Side-chain swaps in an antibody Fv against a DUF7723 protein

How does an antibody cover hydrophobic side chains that lie among charged ones? The DUF7723 domain-containing protein from Eubacteriales poses this problem, with valine, isoleucine and phenylalanine on strands that also carry lysine and glutamate. Nothing here is measured in a laboratory: structures and outcomes alike are computed predictions.

Target sequence: MKLQDKKKIADEADMIINGYAFTKKEDKVFVVHLESFHHVAVIFHDNIIETNMDEIECQIVLDYYHKNKEFLEKNYAEVL

Starting Fv: VH: EVTLKESGPALVKPTQTLTLTCTFSGFSLSTLGMEVGWIRQPPGKALEWLANIYYNDVKFYNPSLKNRLTISKDTSKNQVVLTMTNMDPVDTATYYCARKTFDGFDVWGQGTMVTVSS VL: DIQMTQSPSSLSASVGDRVTITCLASEDISLILAWYQQKPGKAPKLLIYAADSLQSGVPSRFSGSGSGTDYTLTISSLQPEDFATYYCQQDFITPLTFGGGTKVEIK

The two are predicted to dock like this:
């Protein structure tokens, strides 16, 4: 993935926590690891429904999500 | 080896309900991130997504066909079932089931042709 | 709903030619795009996922590129076995949508 694409994903994210960009689109939250871009997850109704992450990374991502999901349930585009 | 196979009637009359079964092997729909979807293709036309079912029983349907589609799974039998009500001649198509991961629909069944006519 | 517009709808080219197929999304799909190849009478086959990642077993003459709304499939040196219809598909927003397809014919 090109550097420009990484920057665009980071700039458009609703929140970034420890290198994970979280982007809400409708009822889904897309999670991308900005360093690798190979590690992605999709969260729906508070659970990961699609991912190529292992179970340990999934738990880390879910912990970040649950601690901070209130920032995703409001329009925080102006806060980033 | 991962395989999927569609089964069901080849001919359906208008207004009848179509039931299609996808029987698969080589993976489990209990595995995190696994999903099975249904896609159809009318003769000579483009592909149209119908529905997905996820390992955790989350379901998504094409809203253009809402209220006509029901998807379910039986993980112990490695089966996914699609039901489509009120069939019409415009629903004549080849129906595919396919495994989906984050990387897309990576393994497809051979497809089953369903003709809707009087 | 996100509409996927493919162009051209069909093309004819010679063995060895470089072929480019374009897919335009009606809104930003954040690289979550796949390309499929379908030969007559067969199920589609995944070629490219995540816009530019080559599926295992797919020849290296196939490549994907693009971002935002504009995506491209390139065949660097067309082979006789590449006669097929090609579809793009976005996986960002439900409903999942396919392009109209591009039929590639070999002279």
């Amino acid at each position: 993935m090109k550097l420009q694409d990484k920057k665009k994903i980071a700039d458009e994210a609703d929140m970034i926590i420890n290198g994970y960009a979280f982007t809400k689109k409708e009822d889904k939250v897309f999670v991308v690891h900005l360093e690798s871009f190979h590690h992605v997850a999709v969260i729906f109704h508070d659970n990961i429904i699609e991912t190529n992450m292992d179970e340990i990374e999934c738990q880390i991502v879910l912990d970040y999500y649950h601690k901070n999901k209130e920032f995703l349930e409001k329009n925080y585009a102006e806060v980033l | 080896e991962v395989t999927l196979k569609e089964s069901g009637p080849a001919l359906v009359k208008p207004t009848q309900t179509l039931t299609l079964t996808c029987t698969f092997s080589g993976f489990s729909l209990s595995t995190l991130g696994m999903e099975v979807g249904w896609i159809r293709q009318p003769p000579g036309k483009a592909l149209e997504w119908l529905a997905n079912i996820y390992y955790n029983d989350v379901k998504f349907y094409n809203p253009s066909l809402k209220n006509r589609l029901t998807i379910s799974k039986d993980t112990s039998k490695n089966q996914v079932v699609l039901t489509m009500t009120n069939m019409d001649p415009v629903d004549t198509a080849t129906y595919y089931c396919a495994r989906k991961t984050f990387d897309g629909f990576d393994v497809w069944g051979q497809g089953t042709m369903v003709t809707v006519s009087s | 709903d996100i509409q996927m517009t493919q162009s051209p709808s069909s093309l004819s080219a010679s063995v060895g030619d470089r072929v480019t197929i374009t897919c335009l999304a009606s809104e930003d799909i954040s690289l979550i795009l796949a390309w499929y190849q379908q030969k007559p009478g067969k199920a589609p086959k995944l070629l490219i996922y995540a816009a530019d990642s080559l599926q295992s077993g797919v020849p290296s003459r196939f490549s994907g590129s693009g971002s935002g709304t504009d995506y491209t499939l390139t065949i660097s040196s067309l082979q006789p076995e590449d006669f097929a219809t090609y579809y793009c598909q976005q996986d960002f927003i439900t409903p999942l949508t396919f392009g109209g397809g591009t039929k590639v014919e070999i002279k």

Numbering is sequential along each chain. Antibody residues are labelled heavy or light, and all others are the target's. Each round starts from the parent, the best design so far, which only an improved variant replaces.

Round 1. Light L31N puts an amide in place of a CDR-L1 leucine resting against Asp5. Predicted affinity is lower. The new contacts are uncertain, but asparagine may cover this helix less well.

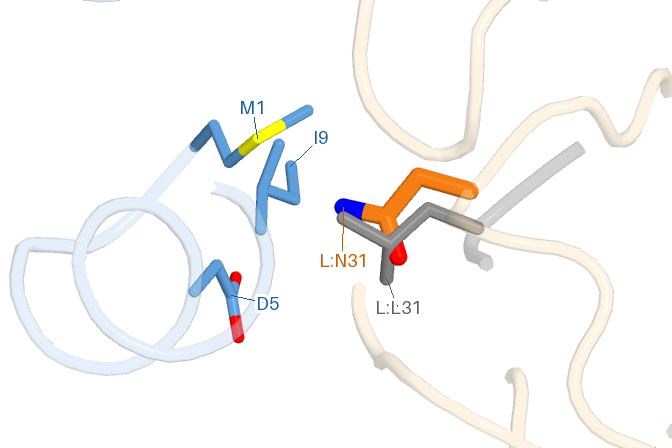
Light L31N near Met1 and Asp5, with the old side chain gray, the new orange and target residues blue. Each close-up shows one of several predicted models, with close polar atoms joined by dashes; some don't hold up in repeat predictions, and the text doesn't count them.

Round 2. Heavy F102L shrinks the CDR-H3 residue touching Val40 and Val42, while light D28Y replaces a CDR-L1 aspartate paired with Lys8, near Glu12. Together they are predicted to impair binding. No reliable structure emerges; losing the salt bridge could matter, but neither swap is isolated.

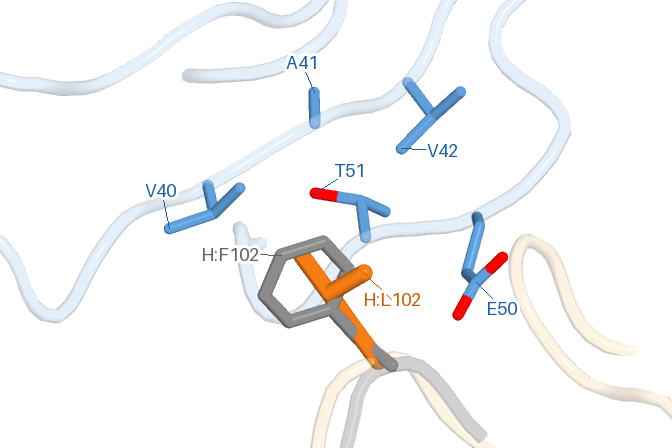
Heavy F102L near Val40 and Val42.

Round 3. Heavy F60Y adds a hydroxyl to the CDR-H2 ring lying against Lys28 and Phe44. The variant is predicted to bind worse. Its geometry is unresolved, though burying a hydroxyl without a partner would be costly.

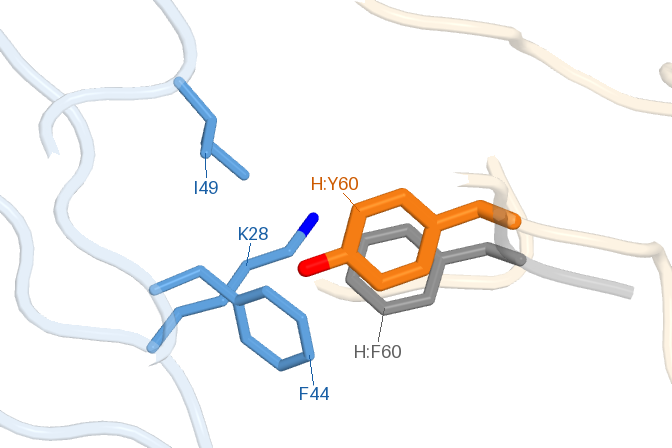
Heavy F60Y near Lys28 and Phe44.

Round 4. Heavy Y54W enlarges the CDR-H2 aromatic that covers Ile49 and Glu50. This is predicted to diminish binding. The indole cannot be placed with confidence, and may be too bulky.

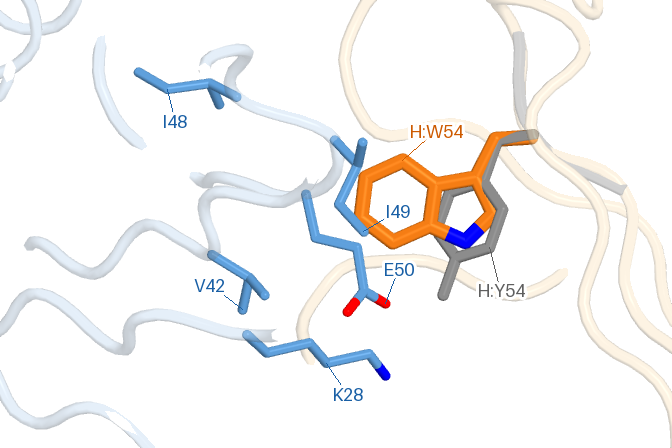
Heavy Y54W overlaid on the parent, near Ile49 and Glu50.

Round 5. Heavy F102I exchanges the ring on Val40 and Val42 for a branched aliphatic chain. Predicted affinity is higher, and this becomes the parent. Isoleucine keeps Val40, gives up Val42 and adds Ala41, Glu50 and Thr51, suggesting that its compact shape fits these strands better.

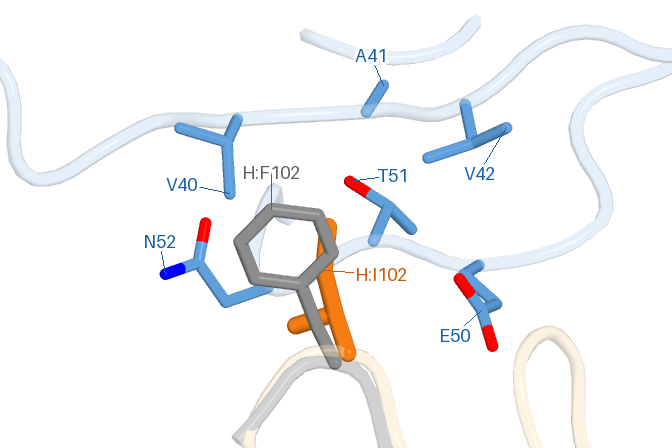
Heavy F102I near Val40, Glu50 and Thr51.

Round 6. Heavy V58D puts an acid where a CDR-H2 valine meets Phe44. The variant is predicted to bind much worse. Its contacts are unknown, but a carboxylate would probably shed water beside that ring with little in return.

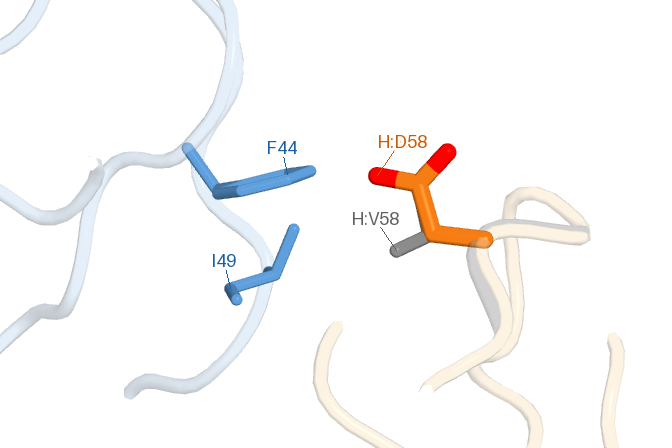
Heavy V58D overlaid on the parent, near Phe44 and Ile49.

Round 7. Light L31Q replaces the leucine now touching Met1 and Asp5, and light D52N neutralizes a CDR-L2 aspartate grazing Met1. Predicted affinity is far lower. No dependable model separates the effects, although a polar residue at light 31 may be costly, as in round 1.

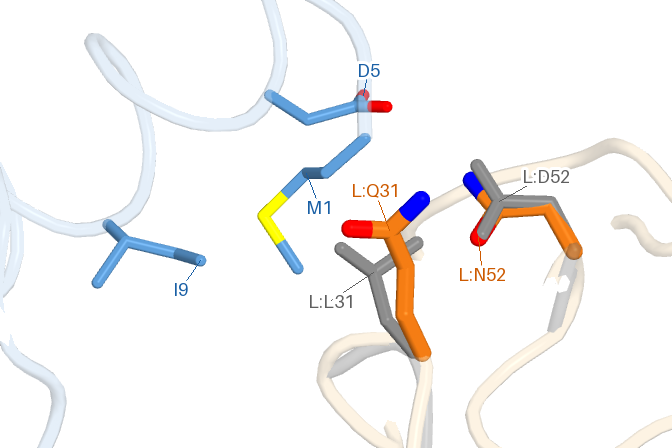
Light L31Q and D52N overlaid on the parent, near Met1 and Asp5.

Round 8. Heavy G33R installs a long cation at a CDR-H1 glycine that just brushes Ile49 and Glu50. It is predicted to impair binding severely. Where arginine would lie is unclear; there may simply be too little room.

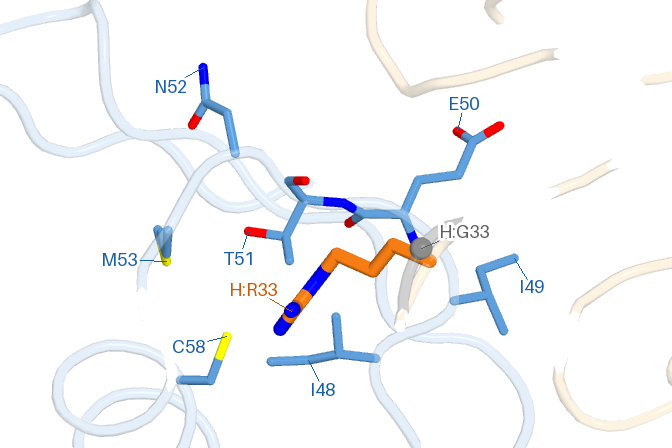
Heavy G33R overlaid on the parent, near Ile49 and Glu50.

Round 9. Heavy I102M puts an unbranched chain where isoleucine contacts Val40, Ala41, Glu50 and Thr51. Predicted affinity is lower. The arrangement is uncertain, but since both residues are hydrophobic, shape or flexibility probably makes the difference.

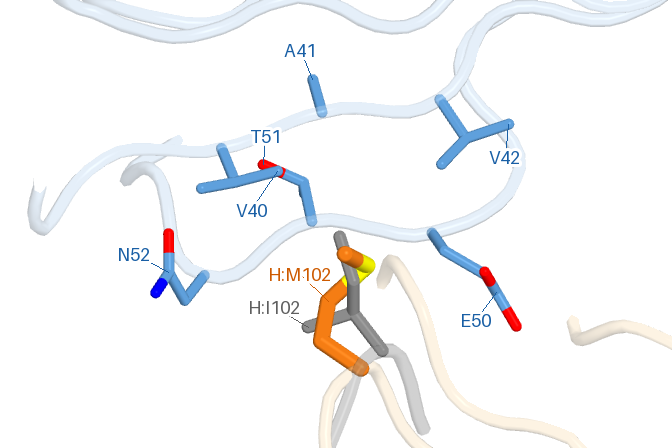
Heavy I102M near Val40, Glu50 and Thr51.

Round 10. Heavy Y54R trades the ring over Ile49 and Glu50 for a positive charge. This is predicted to diminish binding sharply. No trustworthy contacts result; any attraction to Glu50 apparently fails to repay the loss of tyrosine's fit.

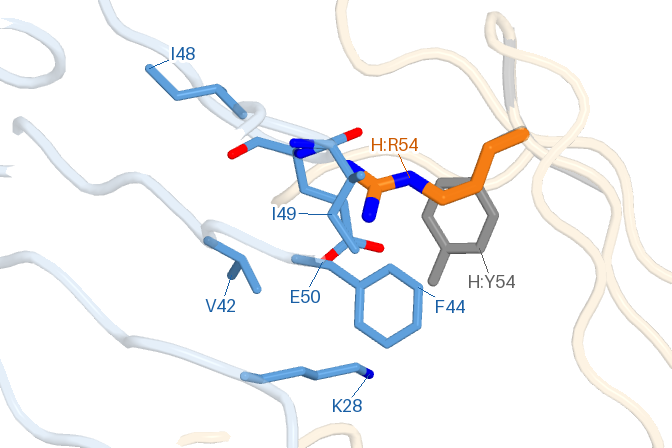
Heavy Y54R overlaid on the parent, near Ile49 and Glu50.

Round 11. Heavy Y54N removes the same ring, while heavy N56M replaces a CDR-H2 asparagine skimming Asn47 and Ile49. The pair is predicted to bind far worse. The structure is unsettled and the swaps are not separated, though lost tyrosine packing would agree with rounds 4 and 10.

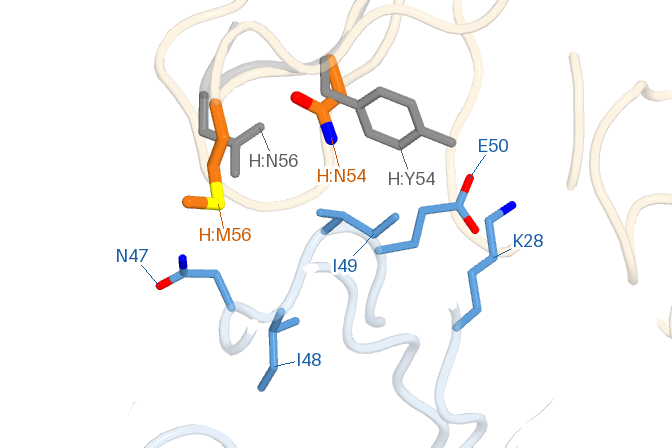
Heavy Y54N and N56M overlaid on the parent, near Asn47, Ile49 and Glu50.

Round 12. Light I32R puts a cation in place of the CDR-L1 isoleucine against Phe30. It is predicted to boost binding greatly and is carried forward. Arginine still lies against Phe30, so the contacts alone do not explain the gain. A cation–π interaction with the ring is one possibility.

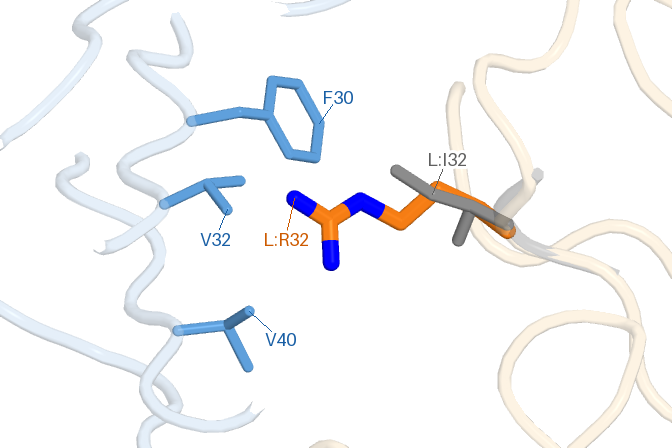
Light I32R near Phe30 and Val40.

Round 13. Heavy I102M alters the residue on Val40, Glu50 and Thr51, and light F92Y adds a hydroxyl to the CDR-L3 ring on Lys25 and Phe30. Predicted affinity is much lower. Neither side chain is reliably located. Methionine is unfavorable alone in round 9, but the hydroxyl's share remains unknown.

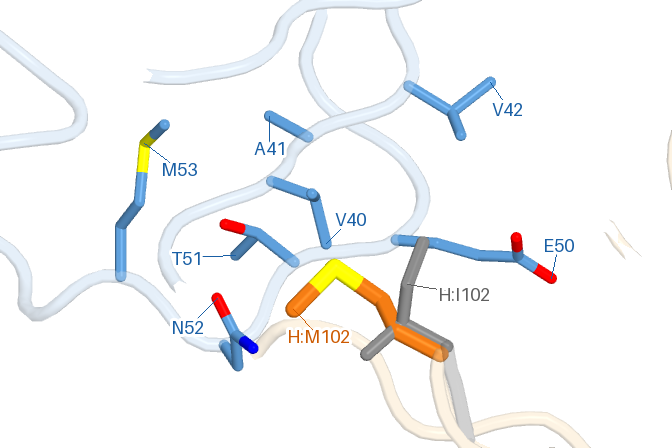
Heavy I102M overlaid on the parent, near Val40, Glu50 and Thr51.

Round 14. Heavy L32R replaces a CDR-H1 leucine in faint contact with Ile48, Thr51 and Cys58, while light I93L reshapes the CDR-L3 residue against Lys25 and Glu26. The combination is predicted to improve binding, and both swaps stay. Arginine settles against Ile48 and Cys58 and forms a salt bridge with Glu55, whereas light Leu93 keeps the same partners. The bridge is a plausible contributor, but neither swap is tested alone.

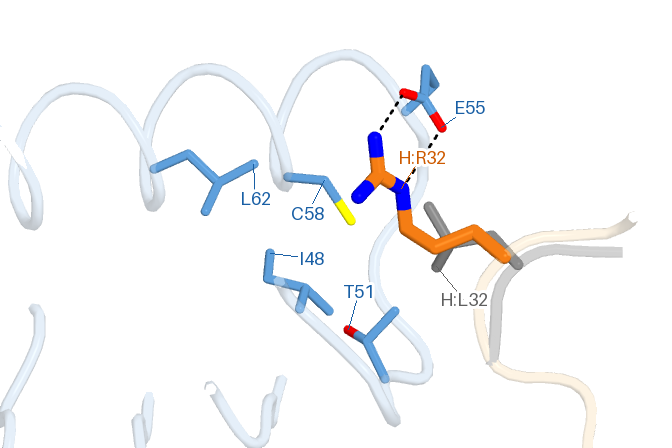
Heavy L32R near Ile48, Glu55 and Cys58.

Round 15. Heavy I102H replaces the isoleucine touching Val40, Glu50, Thr51 and Asn52, and light D91H removes a CDR-L3 acid close to Glu50. The variant is predicted to bind far worse. Its contacts cannot be assigned; a polar ring at heavy 102 may cost more than any relief of repulsion returns.

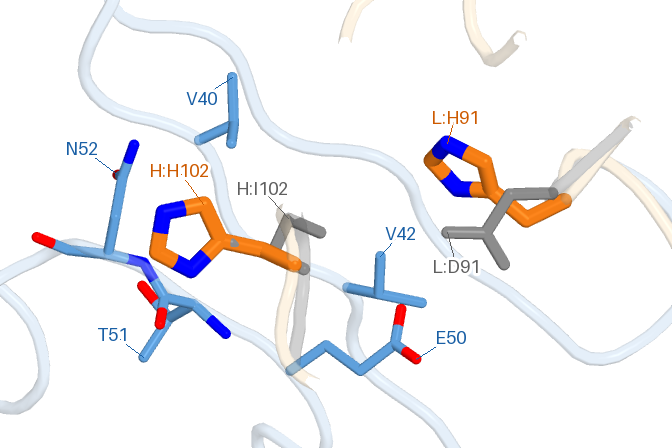
Heavy I102H and light D91H overlaid on the parent, near Val40 and Glu50.

Round 16. Heavy G33V adds a small branched chain where glycine lightly touches Ile49, Glu50 and Thr51. Predicted affinity is lower. Valine packs against all three, but heavy Arg32 loses its packing with Ile48 and Cys58. Added bulk seems to displace the neighbor, consistent with crowding in round 8.

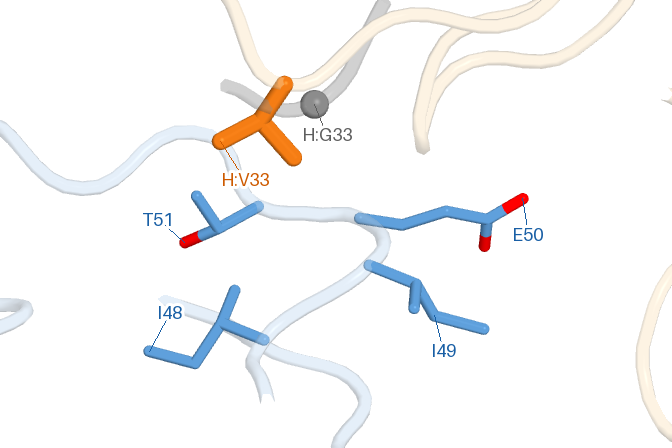
Heavy G33V near Ile49, Glu50 and Thr51.

Round 17. Heavy E35G deletes a CDR-H1 acidic side chain pressed against Glu50. The variant is predicted to bind better and becomes the parent. Glycine makes no lasting target contact, but heavy Tyr54 gains a hydrogen bond to Glu50, and heavy Val58 and heavy Phe60 now reach Ile49. Removing like-charge repulsion and bulk probably lets CDR-H2 sit closer.

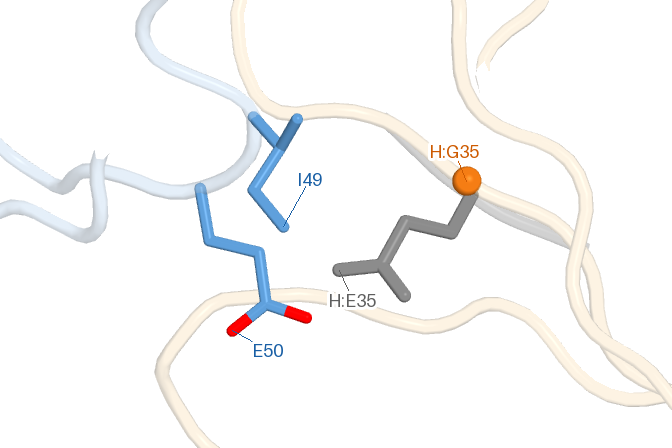
Heavy E35G near Ile49 and Glu50.

The best design comes from round 17 and carries heavy L32R, E35G and F102I with light I32R and I93L. Its predicted affinity is far higher than that of the starting Fv, and its interface is modelled with confidence.

Final Fv: VH: EVTLKESGPALVKPTQTLTLTCTFSGFSLSTRGMGVGWIRQPPGKALEWLANIYYNDVKFYNPSLKNRLTISKDTSKNQVVLTMTNMDPVDTATYYCARKTIDGFDVWGQGTMVTVSS VL: DIQMTQSPSSLSASVGDRVTITCLASEDISLRLAWYQQKPGKAPKLLIYAADSLQSGVPSRFSGSGSGTDYTLTISSLQPEDFATYYCQQDFLTPLTFGGGTKVEIK

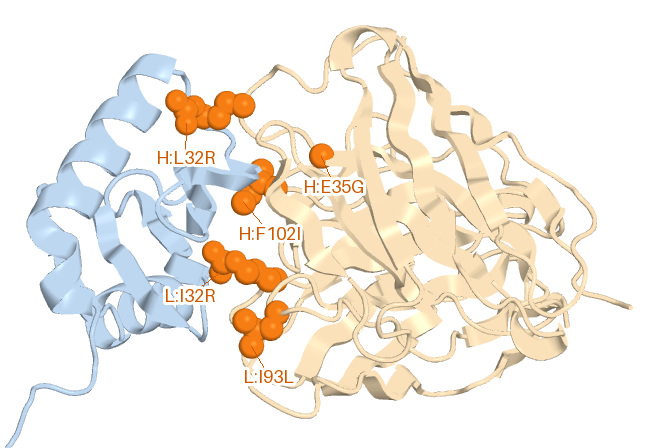
The final complex, with the target pale blue, the Fv pale orange and side chains that differ from the start as orange spheres.

The predictions favor a closely fitted cover over the target's strands. Around Phe44, Ile49 and Glu50, that means tyrosine at heavy 54, valine at heavy 58 and phenylalanine at heavy 60, with heavy Tyr55 hydrogen-bonded to the Ile48 backbone. Beside Val40, isoleucine does best among the residues tried at heavy 102. Light Leu31 covers Met1 and Asp5, while light Phe92 and light Leu93 lie against Lys25.

They favor positive charge where it has a suitable partner: light Arg32 on Phe30 and, less certainly, heavy Arg32 by Glu55, alongside the unchanged salt bridge from heavy Lys100 to Glu50. They disfavor glutamate at heavy 35, added bulk at heavy 33, the replacements tried for heavy Tyr54, and more polar side chains at heavy 58, heavy 60 and light 31.